Designing a minibinder against bacterial ribosomal protein bL17

A helical surface that mixes lysines and arginines with tyrosines and small hydrophobic side chains poses an awkward problem: a binder has to cover the nonpolar parts without stranding charged groups away from water. That is the situation at this site on bL17, a protein of the bacterial large ribosomal subunit. All structures and binding effects here are computed predictions, so none should be taken as an experimental finding.

The target sequence is: MRHRVPGHHLNRAADQKKALMRALSTELLRHDEIETTLAKAKAVQAVAERLITKGKHGSGVGDYKALYEKAKNGDVEAAKNVARVVHLRRQVSAFVYDKDVVKRVFDEIAPRYKERQGGYTRIIKIGPRRGDNTEMALIQLV

The starting design, a 77-residue minibinder, is: SKEKIAKEIYNILVKEFNLEDDEKKRKVIYKNVKKVVETDEFDIDLMVDLADVGFSEEERIKIMGIMSDEWEKLKKQ

Modelled complex:
Amino acid sequence: MRHRVPGHHLNRAADQKKALMRALSTELLRHDEIETTLAKAKAVQAVAERLITKGKHGSGVGDYKALYEKAKNGDVEAAKNVARVVHLRRQVSAFVYDKDVVKRVFDEIAPRYKERQGGYTRIIKIGPRRGDNTEMALIQLV
Amino acid sequence: SKEKIAKEIYNILVKEFNLEDDEKKRKVIYKNVKKVVETDEFDIDLMVDLADVGFSEEERIKIMGIMSDEWEKLKKQ
């Protein structure tokens, strides 16, 4: 029987799954679409949409120079907006290591979905692959 | 020149924040000052870079304020 040992080594499989989700979501956000298994597409969909939501919340604050001037002069709301955007960009950067993809999320992808509440991706079933009949899918930004 | 202006602003910030012994922070400061002087733009990545090397929120706002004030003064000359 498996023996539970608190804390340490036992997250190797979880680390591998996290690395896979990072790679797939990064590819999706870089290319607007990827082909993968249906199971992986469903898992990536949740991750990618969460990253896009962070991008939306960290976008649309207008002219950063003007925002910094207001914050410098004691405008509490401007200072909170600066802090929020910095925090969100750092959160996305902690997961998506490719800085160009992080920038793309905030500057290109998130603005696309300004008026949309969720549903930024779709999954298209493309049938089983040869060999093992694993169900394959295309996942796309909409 | 823009290089002279960038070095002047950099030196002010190094002195104000006692960065003489912190090479990592000095490099980020100089990179940010050069970018502002060369482009006349203040994007959010400047703040993110400061946060990544450990400047507090209050320090970052002060840094950007000093940078903006000094750049506006010096670019008119």
């Amino acid at each position: 029987m498996r023996h539970r040992v608190p804390g340490h080594h036992l997250n190797r499989a979880a680390d591998q799954k996290k690395a896979l989700m990072r790679a797939l979501s990064t590819e999706l956000l870089r290319h607007d679409e990827i082909e993968t298994t249906l199971a992986k597409a469903k898992a990536v969909q949740a991750v990618a949409e969460r990253l896009i939501t962070k991008g939306k919340h960290g976008s649309g604050v207008g002219d950063y120079k003007a925002l910094y001037e207001k914050a410098k002069n004691g405008d509490v709301e401007a200072a909170k907006n600066v802090a929020r955007v910095v925090h969100l960009r750092r959160q996305v950067s902690a997961f998506v290591y490719d800085k160009d993809v992080v920038k793309r999320v905030f500057d290109e992808i998130a603005p696309r979905y300004k008026e949309r509440q969720g549903g930024y991706t779709r999954i298209i079933k493309i049938g089983p692959r040869r060999g093992d009949n694993t169900e394959m899918a295309l996942i796309q930004l909409v | 020149s823009k290089e002279k202006i960038a070095k002047e602003i950099y030196n002010i910030l190094v002195k104000e924040f006692n960065l003489e012994d912190d090479e990592k922070k000095r490099k980020v400061i100089y990179k940010n000052v050069k970018k502002v002087v060369e482009t006349d733009e203040f994007d959010i990545d400047l703040m993110v870079d400061l946060a990544d090397v450990g400047f507090s929120e209050e320090e970052r706002i002060k840094i950007m304020g000093i940078m903006s004030d000094e750049w506006e003064k010096l670019k008119k000359q």

Each candidate is made from the reference, meaning the best design so far, and compared with it. Substitutions are always in the binder.

The first candidate is D43N+E57D, which neutralizes a loop aspartate and shortens a glutamate in helix 4. The starting design has no reliable placement on the target, so none of its residues can be assigned contacts. When you put this pair into the binder, predicted affinity holds. The placement stays uncertain, and the start remains the reference.

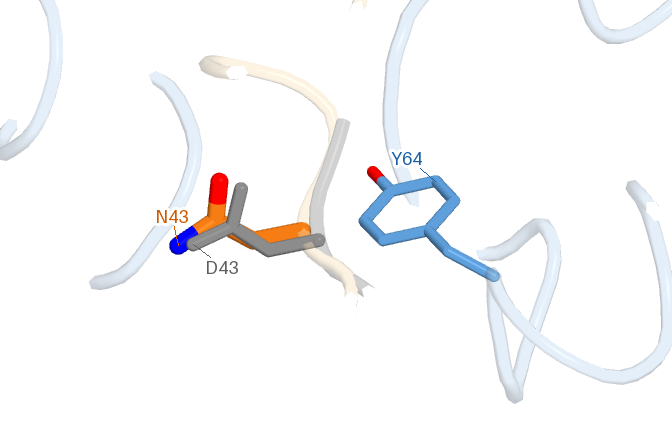
D43N near target Y64, with the old side chain in gray, the new one in orange and the target residue in blue. The close-ups each come from a single predicted structure, whose polar contacts are dashed; the description keeps to bonds found in a majority of the models.

I44Q swaps a branched hydrophobic residue in helix 3 for a polar amide. Modelling places it about level with the reference. There is still no dependable interface to interpret, and the substitution is dropped.

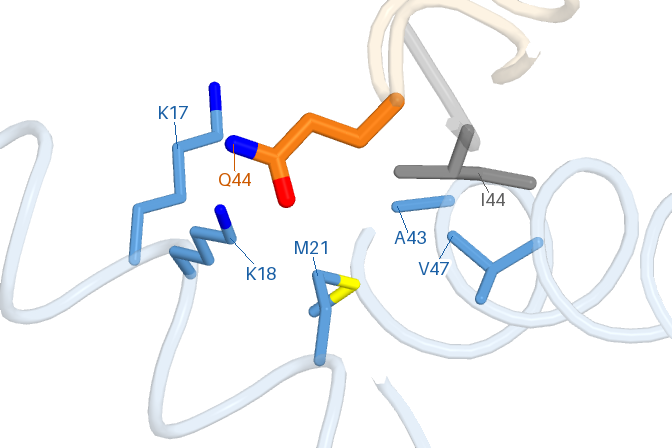
I44Q with target K17, K18, M21, A43 and V47, the old binder superimposed on the new pose.

F42L+I44Q+V48K+D52S removes an aromatic ring from the loop, makes two hydrophobic positions in helix 3 polar and takes away an acid. Grafting these onto the reference loosens its predicted grip. Lost hydrophobic surface could matter, but without a settled pose no single substitution can be blamed.

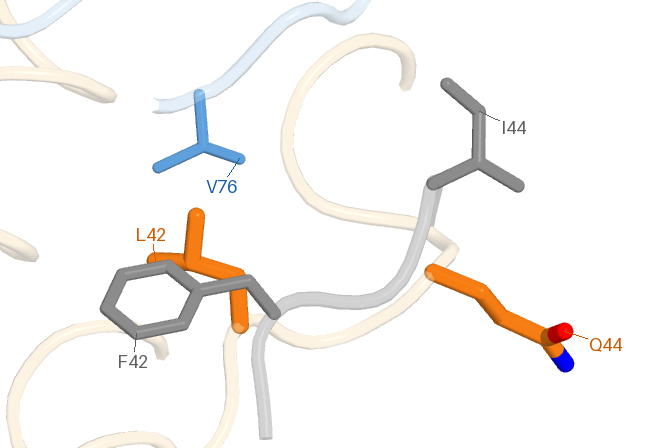
I44Q and F42L with target V76, the old binder superimposed on the new pose.

E72L replaces an acid in helix 4 with leucine. Relative to the reference, it is predicted to bind worse. Its position on the target is unresolved, though losing negative charge may be unhelpful against so basic a protein.

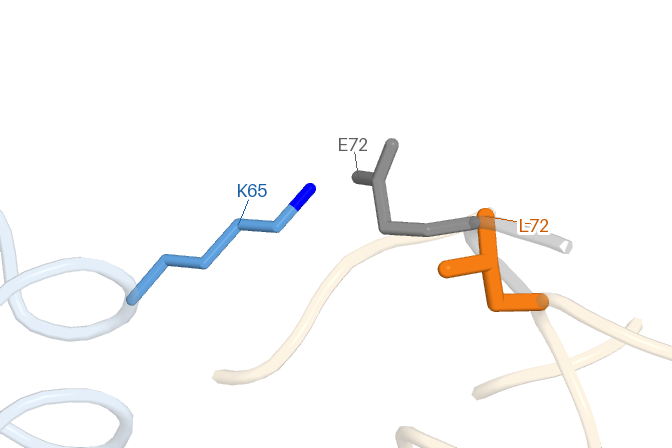
E72L beside target K65.

V48M puts a longer, more flexible hydrophobic side chain into helix 3. This variant is expected to bind less tightly than the reference. No trustworthy contacts are available to explain why.

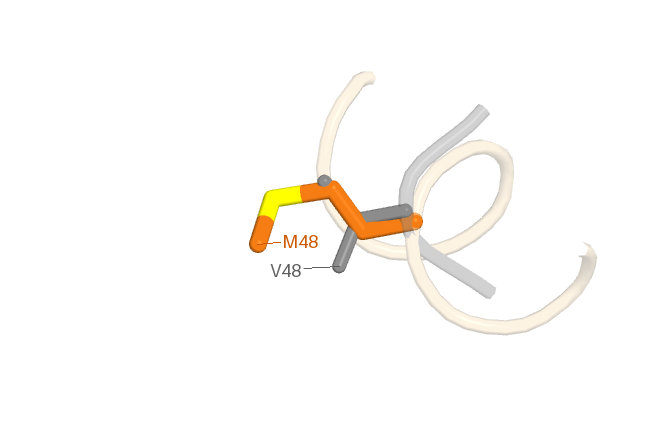
V48M, the old binder superimposed on the new pose, with no target residue near enough to draw.

F42M+D43M turns neighboring loop residues, one aromatic and one acidic, into methionines. With both in the binder, computed affinity falls. The binding mode remains unclear, and either the missing ring or the missing charge could be responsible.

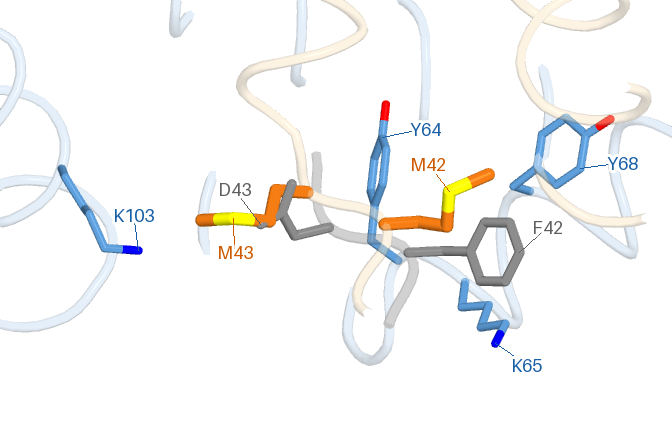
F42M and D43M with target Y64, K65, Y68 and K103.

E57S trades the helix 4 glutamate for a small neutral residue. The prediction puts it below the reference, again with no pose firm enough to supply a reason.

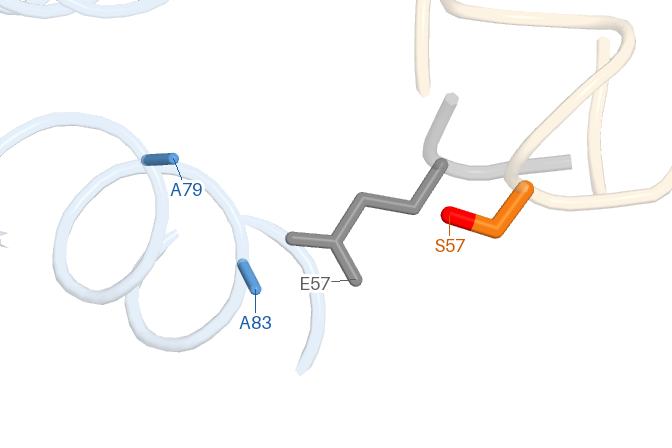
E57S near target A79 and A83.

F42Y adds a hydroxyl to the loop phenylalanine. Grafting it onto the reference improves the modelled grip, and it becomes the new reference. The binder now has a well-defined pose, with its Y42 lying against target K65 and Y68. A ring with a polar tip plausibly suits that partly exposed lysine and tyrosine surface, although no specific hydrogen bond accounts for the gain.

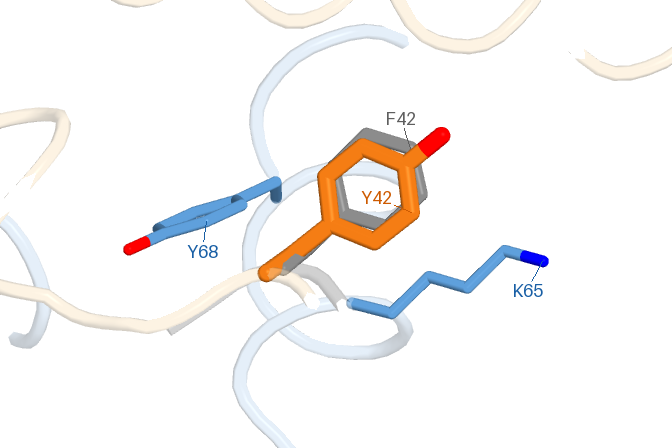
F42Y with target K65 and Y68.

D49Q+I61Y alters a helix 3 aspartate that grazes target K99 and a helix 4 isoleucine nestled against target A71, K72 and A79. Relative to the reference, the pair is predicted to bind far worse, and the defined pose disappears. Tyrosine may be too bulky for a spot lined with alanines, but the lost acid could also contribute.

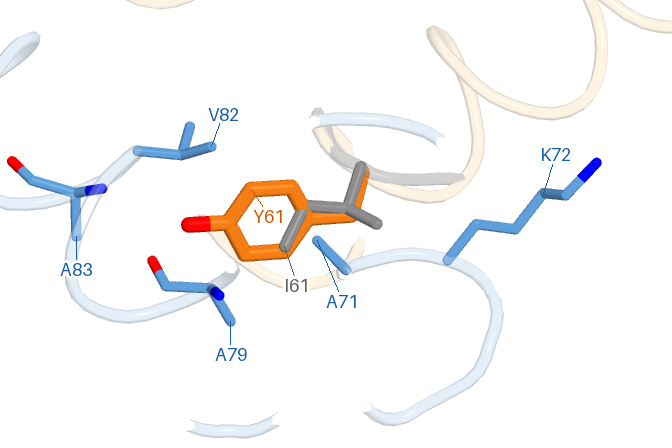
I61Y with target A71, K72, A79, V82 and A83, the variant overlaid on the earlier design's pose.

M64F changes a helix 4 methionine that rests on target Y68. The variant is expected to bind more tightly than the reference, and is carried forward. Phenylalanine keeps that contact and also reaches target K65, E69 and K72, so the gain likely comes from covering more of this target helix.

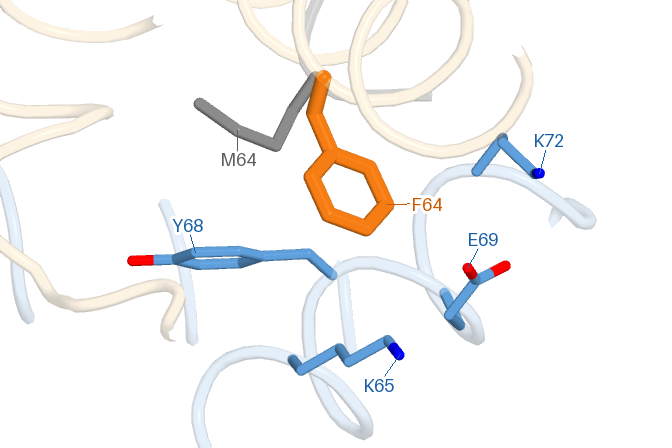
M64F with target K65, Y68, E69 and K72.

A51S+R60Q involves a helix 3 alanine touching target R90 and a helix 4 arginine that only brushes target V86. When you put both in, predicted affinity rises, making this the reference. Binder S51 stays against target R90 and hydrogen bonds to it, while binder Q60 has no lasting contact. The new bond could help, as could removing a positive charge near a basic surface; the pair does not separate these effects.

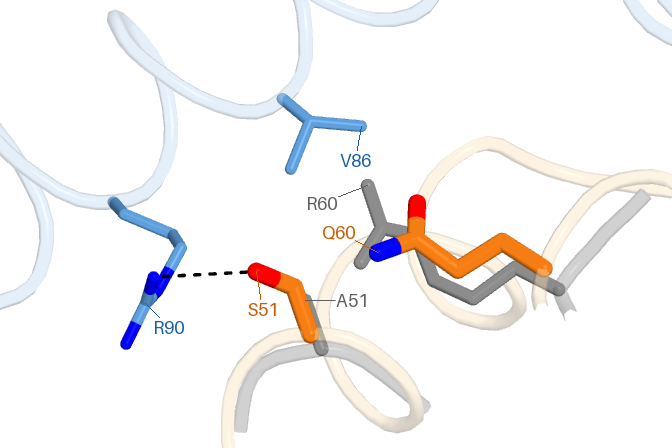
A51S and R60Q with target V86 and R90.

Next is E20K+Y42F+M47F+D69N. In the binder's loops, E20 has no stable partner and Y42 leans on target K65 and Y68. Binder M47 in helix 3 also touches target Y68, and binder D69 in helix 4 forms a salt bridge with target K72. Modelling places the candidate far below the reference, with no reliable pose left. Undoing the helpful tyrosine and losing the salt bridge are both reasonable suspects, though neither is isolated here.

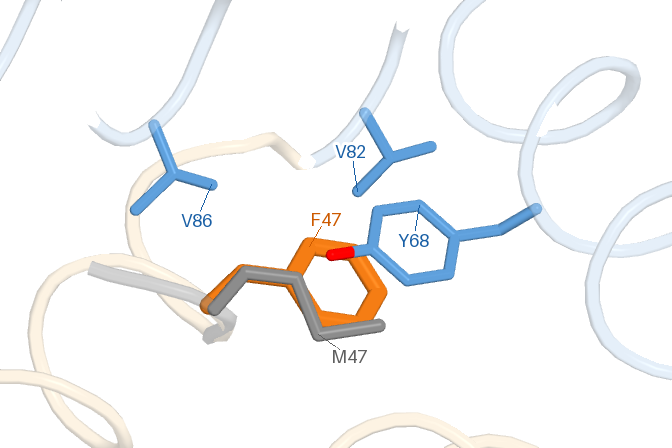
M47F with target Y68, V82 and V86.

E70L replaces a helix 4 glutamate that makes no sustained contact with the target. Adding it leaves the predicted grip essentially unchanged, and it is not kept. Leucine finds no partner either, which suggests the position lies outside the interface.

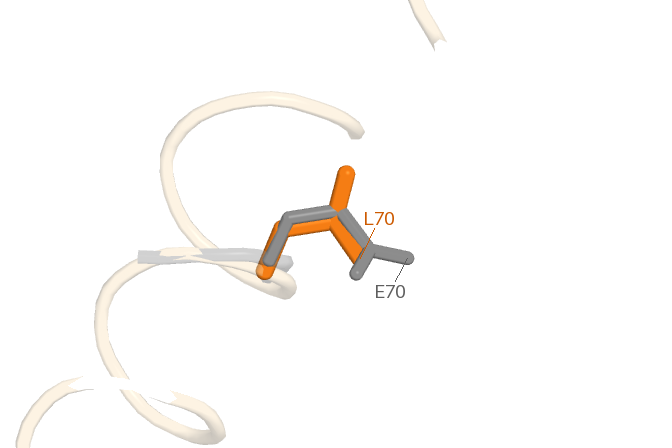
E70L, with no target residue close enough to show.

S51A+K62R+F64I+S68M removes the serine hydrogen bonded to target R90 and changes three helix 4 residues. Of those, binder K62 has no regular contact, F64 sits against target Y68 and E69, and S68 just skims target E69 and K72. Relative to the reference, the combination is predicted to bind better, and all four are carried forward.

Binder M68 now lies across target K65, Y68, E69 and K72. Binder I64 retains target Y68, A51 touches target R90 without the hydrogen bond, and R62 stays unengaged. Elsewhere, binder I44, M47 and E57 pick up target V86, V82 and A83 respectively, while binder I61 loses target K72. One reading is that methionine takes over the surface the phenylalanine covered, allowing a smaller residue at binder position 64 and a closer fit nearby.

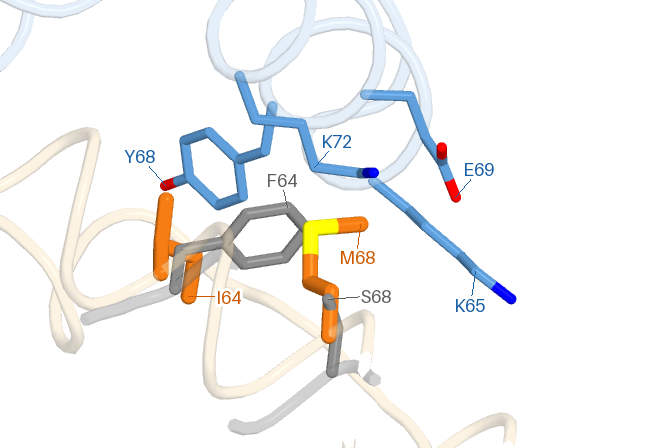
S68M and F64I with target K65, Y68, E69 and K72.

I64Y puts a ring back where isoleucine touches target Y68. This variant is expected to bind less tightly than the reference. The new tyrosine still meets target Y68, and binder I44, M47 and I61 gain contacts with target Y68, V86 and K72 respectively, but the backbone hydrogen bond between binder D43 and target Y68 is lost. A ring helped here when binder position 68 was serine, so perhaps it now crowds the methionine.

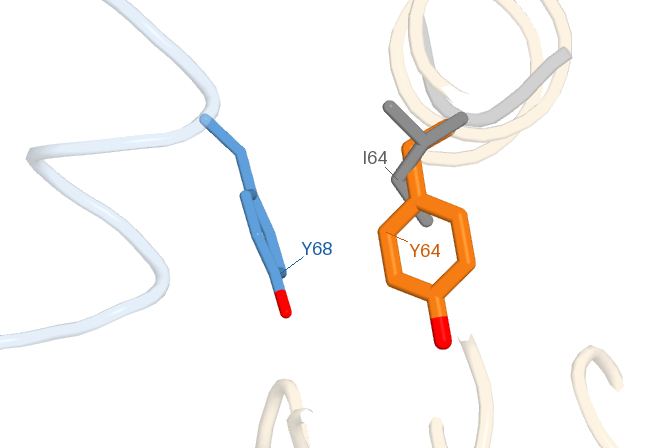
I64Y beside target Y68.

D52L+I64F changes the helix 3 aspartate that pairs with target R90, along with the isoleucine on target Y68. With these in the binder, computed affinity falls sharply. Both new residues touch the same partners, but leucine cannot form the salt bridge. The backbone hydrogen bond to target Y68 moves from binder D43 to Y42, binder D43 pairs with target K103, and binder M68 loses target K72. An uncompensated arginine and crowding by the ring may both be costs.

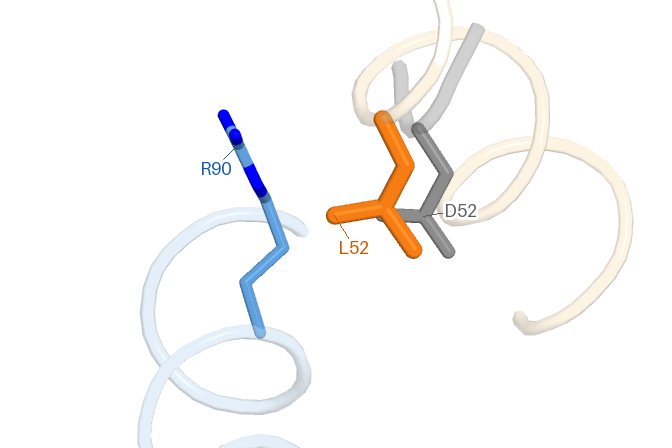
D52L beside target R90.

I64V+D69F shortens that same isoleucine on target Y68 and replaces the aspartate bridging to target K72. The prediction puts it far below the reference. Valine still reaches target Y68, but phenylalanine hardly meets the lysine. The binder shifts, its I44 leaving target V86 and its M68 leaving target K72. The salt bridge may help hold the alignment, although the smaller valine could share the blame.

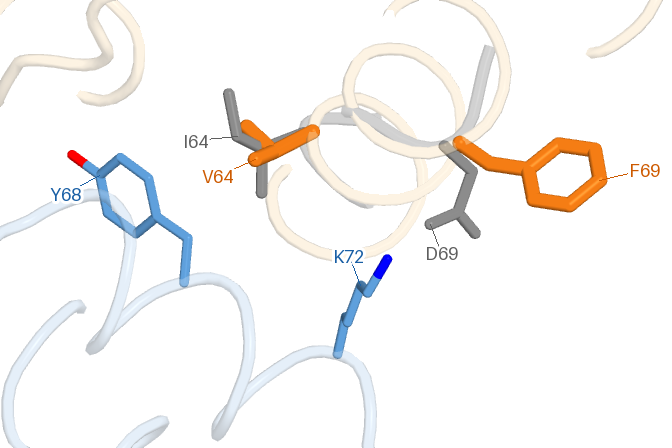
I64V and D69F with target Y68 and K72.

D45Y+M68A replaces a helix 3 aspartate paired with target R89 and the methionine spanning target K65, Y68, E69 and K72. Grafting these onto the reference greatly loosens its predicted grip, and the binder can no longer be placed reliably. Giving up a charge pair and a broad packing contact together is the likely cause, with their shares unknown.

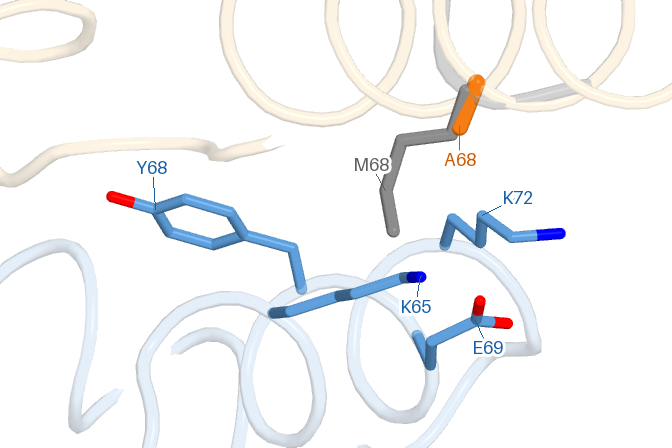
M68A with target K65, Y68, E69 and K72, the variant overlaid on the earlier design's pose.

M47Q+E57A changes the methionine against target Y68 and V82 and the glutamate against target A83. Relative to the reference, it is predicted to bind about the same, so it is not adopted. Binder Q47 keeps both partners, adds target V86 and hydrogen bonds to target Y68, while binder A57 falls out of contact. Binder I44 gains target V82, and I61 trades target V82 for Y68. However, target Y68 loses its packing with binder Y42 and its backbone hydrogen bond with binder D43, so gains and losses seem to cancel.

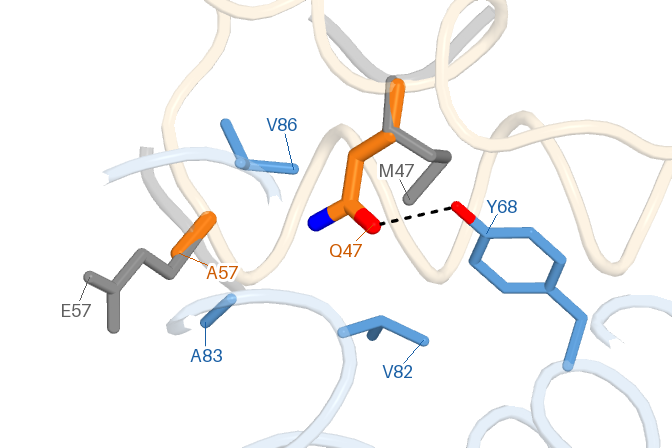
M47Q and E57A with target Y68, V82, A83 and V86.

The best design overall is the one produced by S51A+K62R+F64I+S68M. It differs from the start by F42Y+R60Q+K62R+M64I+S68M, has a well-defined modelled interface and is predicted to bind far better.

Its sequence is: SKEKIAKEIYNILVKEFNLEDDEKKRKVIYKNVKKVVETDEYDIDLMVDLADVGFSEEEQIRIIGIMMDEWEKLKKQ

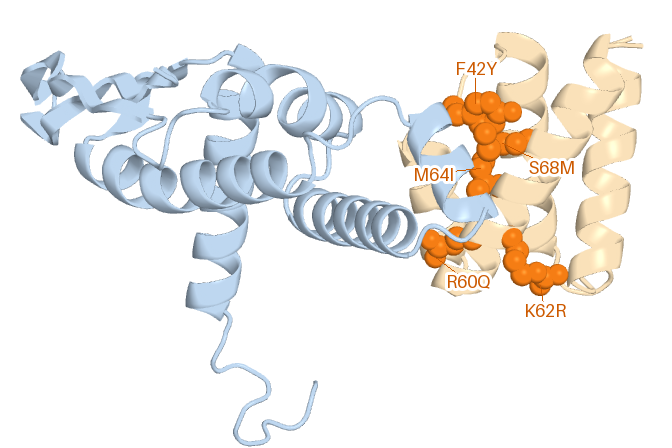
The whole final complex, with the target in pale blue, the binder in pale orange and side chains that differ from the start as orange spheres.

For this target, the predictions favor a hydrophobic center bordered by acids. Target Y68 is the hub, surrounded by binder Y42, M47, I64 and M68 and held by a backbone hydrogen bond with binder D43. Tyrosine at binder position 42 is supported by a single substitution, whereas a long hydrophobic residue at 68 with a medium one at 64 is supported as part of a combination. Binder I44, V48 and I61 supply aliphatic packing over target A71, V82, V85 and V86, and binder position 47 appears to tolerate glutamine.

Around that center, binder D45, D52, D69 and E72 pair with target R89, R90, K72 and K65 respectively. Every candidate that removes one of these acids has weaker predicted binding, although only E72 is changed alone. The predictions therefore favor keeping all four, and avoiding a ring at binder position 64 once methionine occupies 68. More tentatively, they also argue against a bulky aromatic at binder position 61, where isoleucine already fits against small target side chains.